# Editing a nanobody against an EthD domain-containing protein

The target is an EthD domain-containing protein from Mycobacteriales, possibly one domain of a longer chain.

Target sequence: MADGLFLAFTHPSSPDLEGEMNRWYTECHLPEILRLDGVTSASRFRSLDLDPDFRYLAAYSLRGDDLHEIVCRIFADGPNRTPTEATRRRPPTAFKLYEFLETQRG

Starting nanobody (VHH, 116 residues): QLQLVESGGGLVQAGGSLRLSCTASGSILFMGWFRQGPGKEREFVAYITLKTGRTYYADSVKGRFTISRDNAKNTLYLQMNSLKSEDTAVYYCAAIPSSSVYEAVWGKGTRVTVSS

Folding the sequences together gives this model.
């Protein structure tokens, strides 16, 4: 068993669609990804940079025997999920996968 | 820096077979096949896990298509048997690099046309 963090860096298609993007994430996208085996939580963040390349980050906690397999499952499930025109496609969403090392609390 | 080179598409009669390949340059997190038929949205076809070699297929291709990988050549294969007219599409290899680029990389696609 390994714990991991899967990061998706995203941006709205236009300023006019930012609200729709956020609504779609909350109502459709996060719940749909959370139902997949090995996805244990989902969190979203907004960049505080003035003019970021990606304004939003979705962070998914993963748990399983093979973290890459969970990522493959997330990508393969894409056609089964609710689509949106509110996320920018050029440049596309950027992804990173990390294995958990430790948590310290204060 | 991740580049994908697809090959193997073409014209084939219904019931025929075709083998697609995709060679990747660089480190990879994930690889799979997707397709886009005329007037349709892109859909998932198959993927294979990099460490365990487990395979996953869309329901529409189960039993007819086989995905495999040659780890030494960093090459992904899709063997397509018992082809149907509804398999007509541009087939895309997709990969996520593990070390240098934050975004999914798509091949140019290879066209498969199934005639009756």
């Amino acid at each position: 068993m390994a714990d991991g963090l899967f990061l998706a860096f995203t941006h709205p298609s236009s300023p006019d669609l930012e609200g729709e993007m956020n609504r779609w994430y909350t109502e459709c996208h996060l719940p749909e990804i959370l139902r997949l085996d090995g996805v244990t939580s989902a969190s979203r963040f907004r960049s505080l940079d003035l003019d970021p390349d990606f304004r939003y980050l979705a962070a998914y906690s993963l748990r399983g025997d093979d973290l890459h397999e969970i990522v493959c499952r997330i990508f393969a499930d894409g056609p089964n999920r609710t689509p949106t025109e509110a996320t920018r496609r050029r440049p596309p969403t950027a992804f990173k996968l990390y294995e958990f090392l430790e948590t310290q609390r204060g | 820096q991740l580049q994908l080179v697809e090959s193997g598409g073409g014209l084939v009669q219904a019931g025929g077979s075709l083998r697609l390949s995709c060679t990747a340059s660089g480190s990879i997190l994930f690889m799979g096949w997707f397709r886009q038929g005329p007037g349709k949205e892109r859909e998932f076809v198959a993927y294979i896990t990099l460490k365990t070699g487990r395979t996953y297929y869309a329901d529409s291709v189960k039993g007819r298509f086989t995905i495999s990988r040659d780890n030494a050549k960093n090459t992904l294969y899709l063997q397509m048997n018992s082809l149907k007219s509804e398999d007509t599409a541009v087939y895309y290899c997709a990969a996520i690099p593990s070390s240098s680029v934050y975004e999914a990389v798509w091949g140019k696609g290879t066209r498969v046309t199934v005639s009756s």

The target site spans a helical stretch from His68 to Pro79, a strand from Ala94 to Leu97, and loop residues Asp66, Pro92 and Thr93. Numbering is sequential along each chain, with no antibody scheme.

Nothing here is measured in a lab: the structures and the effect of every edit are computed predictions. Each round edits the current lead, the best binder so far. The first lead is the starting nanobody, which cannot be placed reliably on the target.

## Round 1

How does the L29T, F30W variant compare with the current lead in affinity?

Prediction: It falls short. Binder position 29 becomes smaller and more polar, and position 30 gains a larger ring. Neither design has a dependable pose, so contacts cannot explain the drop.

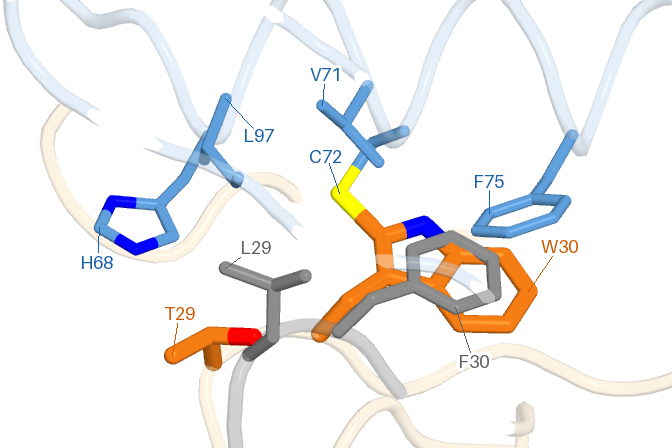
L29T and F30W near target His68, Cys72 and Phe75, with old side chains gray, new ones orange and target residues blue. Throughout, dashed lines are the polar contacts of just the one model drawn; the description keeps to bonds found in a majority of the models.

## Round 2

Would L29H, Y47R and Y102M together hurt the binder's grip?

Prediction: Yes, binding should weaken. The binder gives up a leucine and two tyrosine rings and gains a positive charge. Its placement remains uncertain.

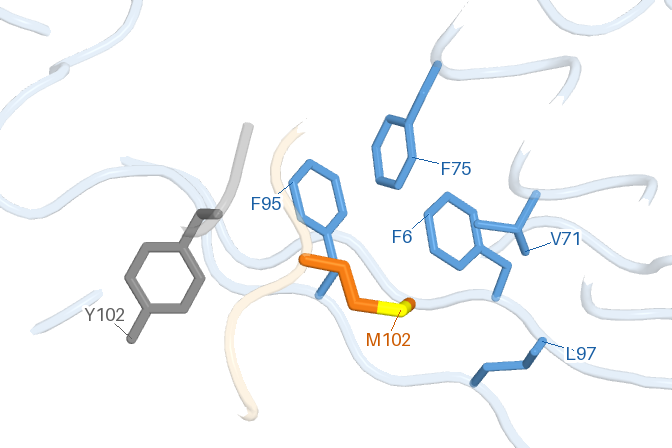
Y102M near target Phe75, Phe95 and Leu97, with the old binder laid onto the new pose.

## Round 3

Which way does binding move with Y47V, Y102E and E103W?

Prediction: Downward. The same two binder tyrosines give way to valine and glutamate, and tryptophan replaces the acid at 103. No trustworthy interface emerges.

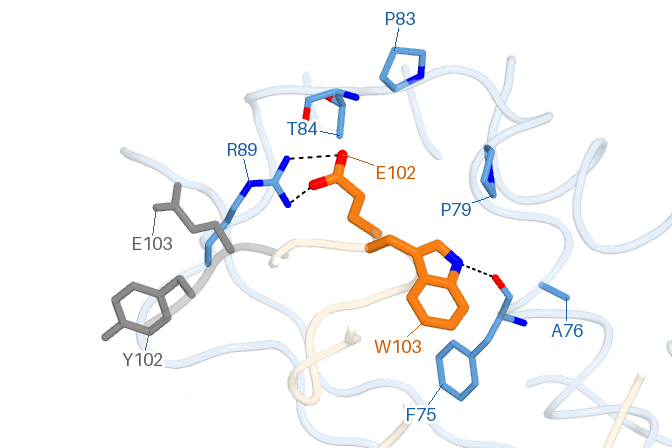
Y102E and E103W near target Phe75, Pro79 and Arg89, with the old binder laid onto the new pose.

## Round 4

Should the L29V, F30Y, R54S variant be a priority to make?

Prediction: No, expected binding falls. Shortening binder residue 29, adding a hydroxyl at 30 and removing the charge at 54 leaves the pose unresolved.

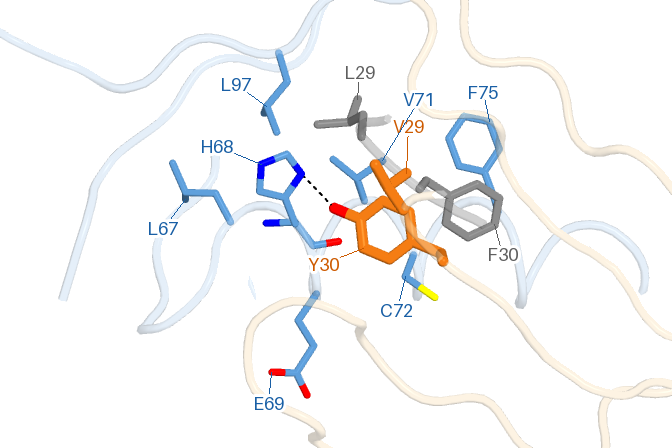
L29V and F30Y near target His68, Cys72 and Phe75.

## Round 5

How does affinity with F30H and I48T compare with that of the current lead?

Prediction: It is lower. Two hydrophobic binder side chains become more polar, but there are no reliable contacts to show which matters.

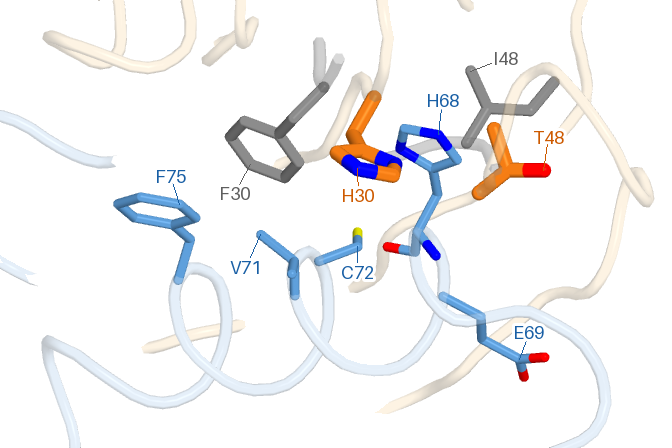
F30H and I48T, shown with target Glu69, Cys72 and Phe75.

## Round 6

Would R54Y loosen the binder's hold?

Prediction: Yes, it should. An aromatic ring replaces a flexible, positive side chain, again with no clear pose to interpret. The starting nanobody remains the current lead.

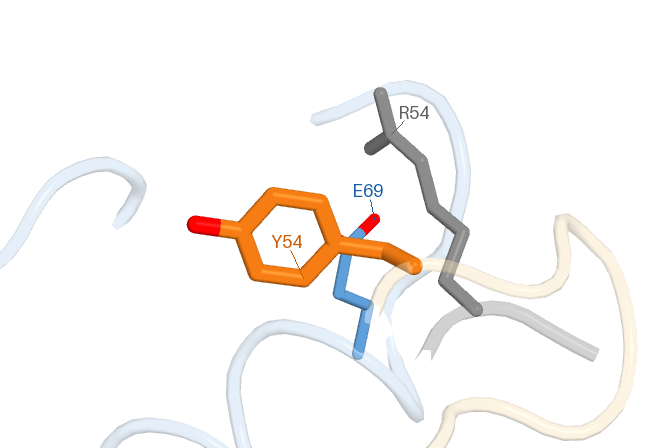
R54Y, shown with target Glu69.

## Round 7

In which direction do S98I and E103Q shift binding?

Prediction: Upward, and both edits carry forward. The binder now has a credible pose, in which its Gln103 rests against target Pro92 and its Ile98 makes no consistent contact. A neutral amide may suit this loop better than a charged carboxylate, though neither edit is tested alone.

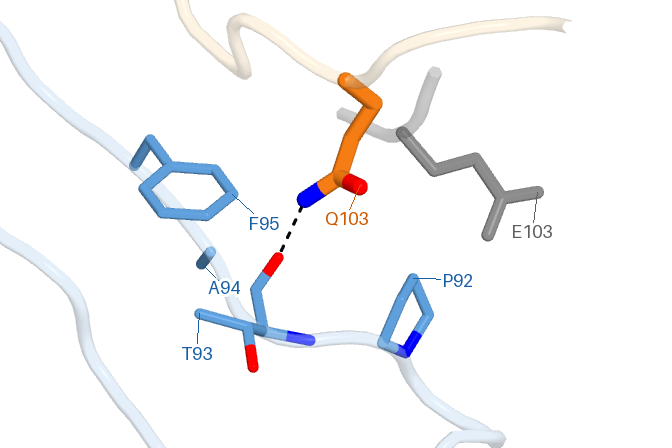
E103Q near target Pro92 and Thr93, with the old binder laid onto the new pose.

## Round 8

Does L29F deserve priority?

Prediction: No, binding is expected to fall, so Leu29 stays. Leucine and phenylalanine both lie against target His68 and Cys72. Elsewhere, binder Tyr102 gains contact with target Lys96, but binder Phe30 and Phe34 lose target Phe75, and binder Thr52 loses its hydrogen bond to target Glu69. In this background, the larger ring may displace its neighbours.

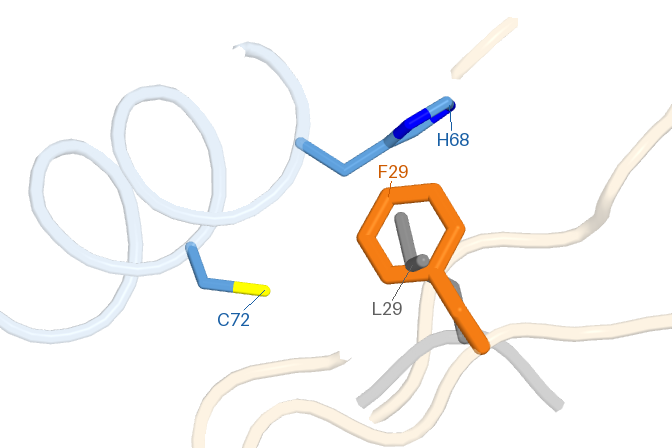
L29F beside target His68 and Cys72.

## Round 9

How does V101Y compare with the current lead in affinity?

Prediction: It outperforms the lead and is kept. Binder Tyr101 retains valine's backbone hydrogen bond with target Phe95 and adds packing against target Ala94 and Lys96. The broad ring probably covers the strand well enough to offset a lost hydrogen bond between binder Ser100 and target Lys96.

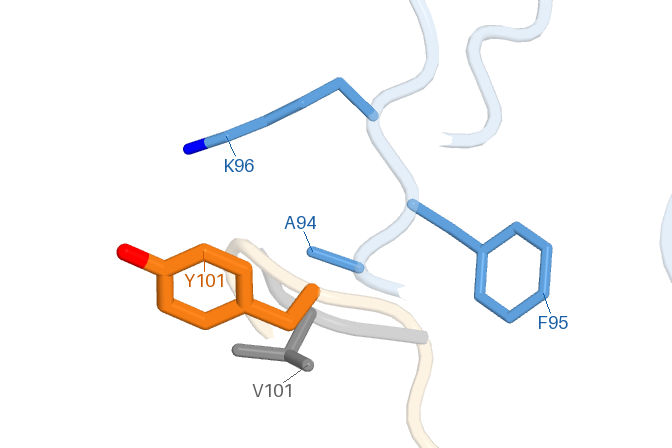
V101Y beside target Ala94, Phe95 and Lys96.

## Round 10

Would L29V, Y47F and Y101R hurt the binder's grip?

Prediction: Yes, severely. In the lead, binder Leu29 touches target His68 and Cys72, binder Tyr47 touches target Cys72 and Ala76, and binder Tyr101 covers the strand. The variant has no reliable pose. Arginine beside target Lys96 could be repelled, but the edits cannot be separated.

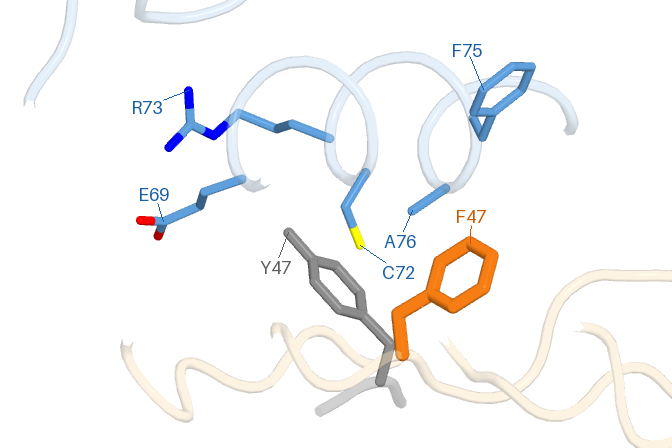
Y47F near target Glu69, Cys72 and Ala76.

## Round 11

Which way does binding go with T52P, Y101F and Y102H?

Prediction: Sharply downward, and the pose becomes uncertain. Proline lacks the groups that let binder Thr52 donate a hydrogen bond to target Glu69. Binder Tyr101 loses its hydroxyl, and a smaller ring replaces Tyr102, which in the lead bonds to target His68 and touches Leu97. Any of these could contribute.

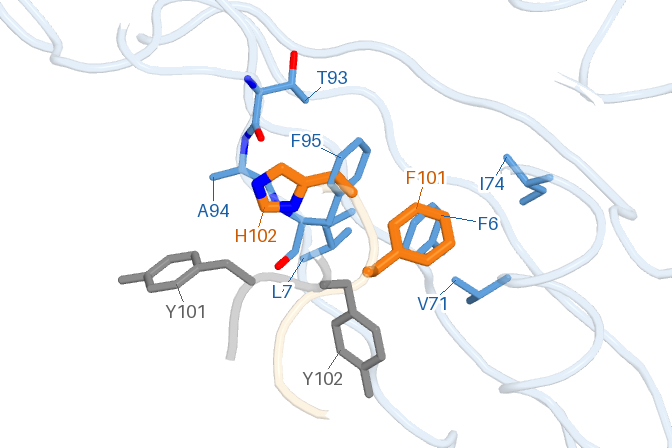
Y101F and Y102H near target Val71, Ala94 and Phe95, with the variant laid onto the earlier design's pose.

## Round 12

Should Y47W, Y101F and Q103H together be prioritized?

Prediction: No, expected binding falls steeply, leaving no dependable pose. The edits enlarge a ring facing the helix and replace binder Gln103, which touches target Pro92 and bonds to the Thr93 backbone. Y101F features in a second large loss, but is never tested alone.

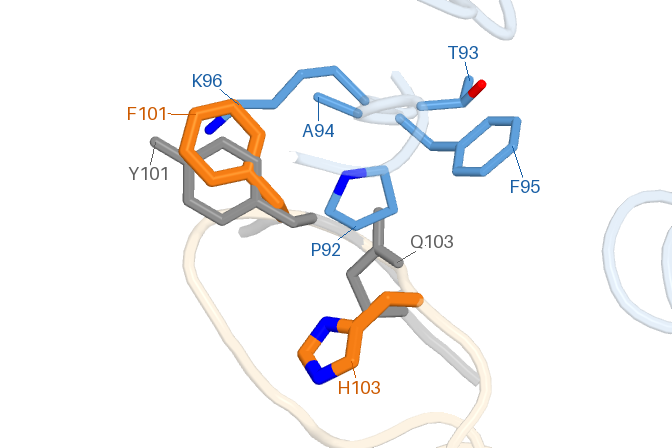
Y101F and Q103H near target Pro92, Thr93 and Lys96.

## Round 13

How does Y102L measure up to the current lead in affinity?

Prediction: It falls far short. Binder Leu102 packs against target Phe95 and pairs with its backbone, but gives up tyrosine's hydrogen bond to target His68 and its packing with His68 and Leu97. Binder Leu29 and Phe30 also lose target Cys72 and Ala76, respectively. Here, strand pairing seems to come at the helix's expense.

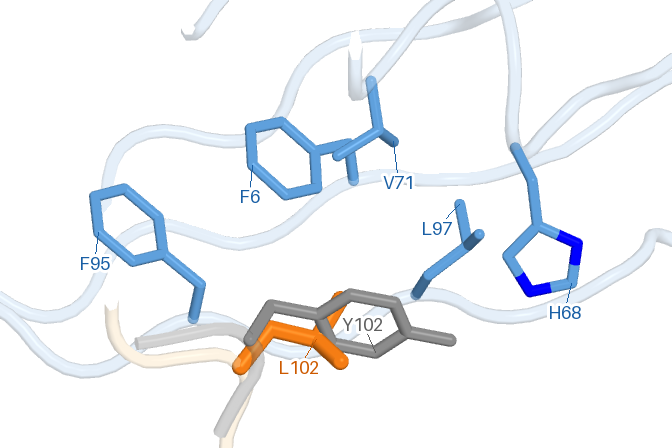
Y102L near target His68, Phe95 and Leu97.

## Round 14

Would combining L29F, T49N and Y102L weaken binding?

Prediction: No, binding should improve, and all three edits carry forward. Binder Phe29 reaches target Val71 as well as His68 and Cys72. Binder Asn49 hydrogen-bonds to target Asp66 and Glu69, where threonine reaches only Glu69. Binder Leu102 again pairs with the target Phe95 backbone.

Elsewhere, binder Tyr47 gains a hydrogen bond to target Glu69 as binder Thr52 loses one. Binder Lys51 meets target His68, and binder Phe30 leaves target Ala76. Two edits that lose separately thus succeed in this combination, perhaps because the new helix contacts replace those of the old Tyr102.

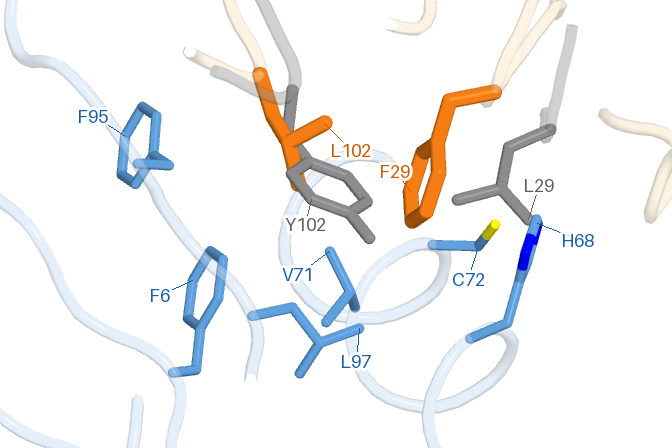
Y102L and L29F near target His68, Val71 and Phe95.

## Round 15

In which direction does L50G move binding?

Prediction: Upward, so Gly50 joins the lead. Leucine has no lasting contact here, and glycine only grazes target His68. However, binder Phe29 now reaches target Leu97, while binder Asn49 and Gln103 gain hydrogen bonds to target His68 and the Pro92 backbone, respectively. Less bulk or more backbone freedom may let the binder settle closer.

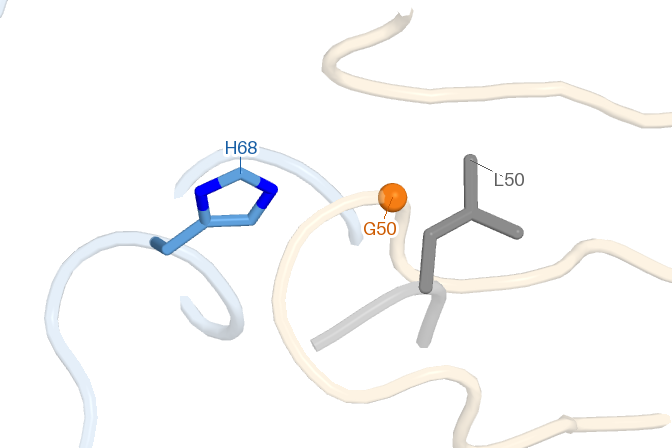
L50G beside target His68.

## Round 16

Is the F29L, Y101H variant worth prioritizing?

Prediction: Not particularly; expected binding is about the same, and the lead stays. Binder Leu29 still touches target His68 and Cys72, but loses Val71, Leu97 and a backbone hydrogen bond to His68. Binder His101 only brushes the strand that tyrosine covers. Other contacts shift both ways, and new hydrogen bonds, including one from binder Lys51 to target His68, may compensate.

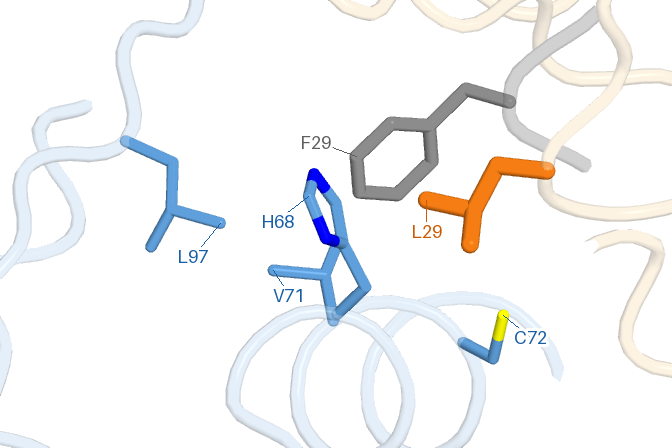
F29L near target His68, Val71, Cys72 and Leu97.

## Round 17

How does I96F compare with the current lead in affinity?

Prediction: It falls far behind. Binder Ile96 sits against target Phe75, and with phenylalanine there the binder can no longer be placed reliably. Both side chains are hydrophobic, so size or shape is the likely problem.

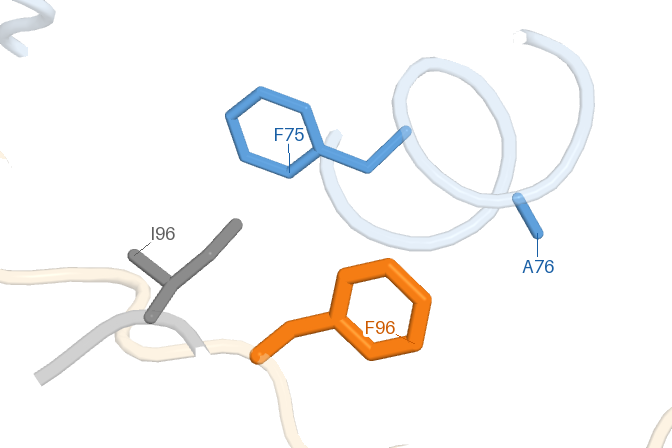
I96F near target Phe75 and Ala76.

## Round 18

Would S100W, L102W and Q103L hurt the binder's hold?

Prediction: Yes, greatly. All three new side chains find target partners: Trp100 meets Lys96, Trp102 meets Phe6, Phe95 and Leu97, and Leu103 meets Pro92. Yet each position loses a hydrogen bond, and binder Phe29 and Asn49 lose theirs to target His68. Added hydrophobic bulk appears to be a poor substitute for those bonds.

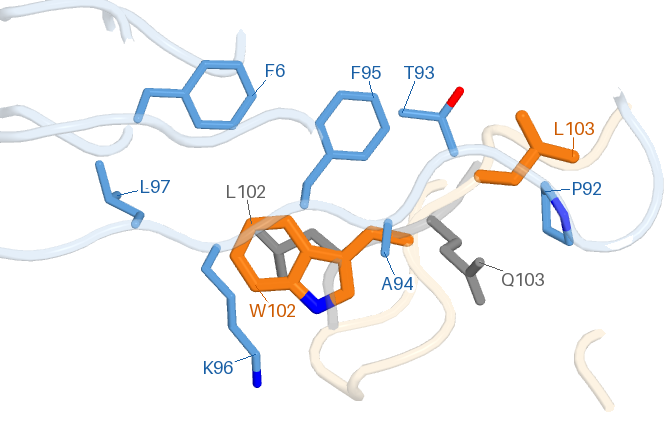
L102W and Q103L near target Phe6, Pro92 and Phe95.

## Round 19

Which way does binding change with I28L, K51R and S99G?

Prediction: Upward, and all three edits are kept. Binder Arg51 preserves lysine's packing against target His68 and adds a salt bridge to target Asp66. Binder positions 28 and 99 have no stable contact before or after. The charge pair is a plausible cause, although no variant isolates it.

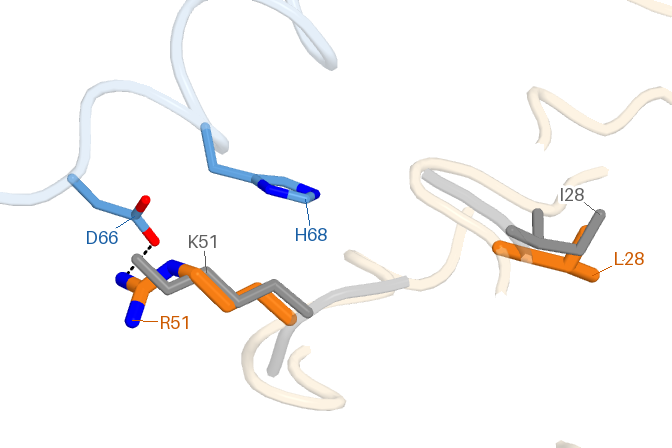
K51R and I28L, shown with target Asp66 and His68.

## The best design and what the target wants

The round 19 design is the best overall, with a confidently modelled interface and far better predicted binding than the start. It carries I28L, L29F, T49N, L50G, K51R, S98I, S99G, V101Y, Y102L and E103Q.

Final sequence: QLQLVESGGGLVQAGGSLRLSCTASGSLFFMGWFRQGPGKEREFVAYINGRTGRTYYADSVKGRFTISRDNAKNTLYLQMNSLKSEDTAVYYCAAIPIGSYLQAVWGKGTRVTVSS

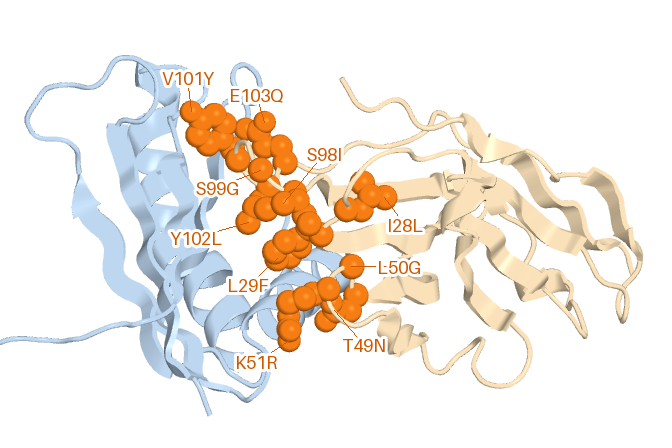
The final complex, with the target pale blue, the binder pale orange and side chains that differ from the start as orange spheres.

The predictions favor hydrophobic cover for the target helix. Binder Phe30, Phe34, Ala94, Ile96, Ala104 and Trp106 surround target Phe75, and binder Phe44 touches target Ala76. Binder Phe29 spans target His68, Val71, Cys72 and Leu97, though leucine can also serve, depending on the other edits.

Around target Asp66, His68 and Glu69, they favor hydrogen-bond donors and a positive charge, supplied by binder Tyr47, Asn49 and Arg51, with glycine at 50.

Along the target strand and adjoining loop, they favor hydrogen bonds involving the backbone, made by binder Ser100, Tyr101 and Gln103, with the tyrosine ring over target Ala94 and Lys96. Binder Leu102 is favored in company with Phe29 and Asn49, but not as a lone edit.

The predictions argue against phenylalanine at binder position 96, and against trading the hydrogen bonds at 100, 102 and 103 together for hydrophobic bulk.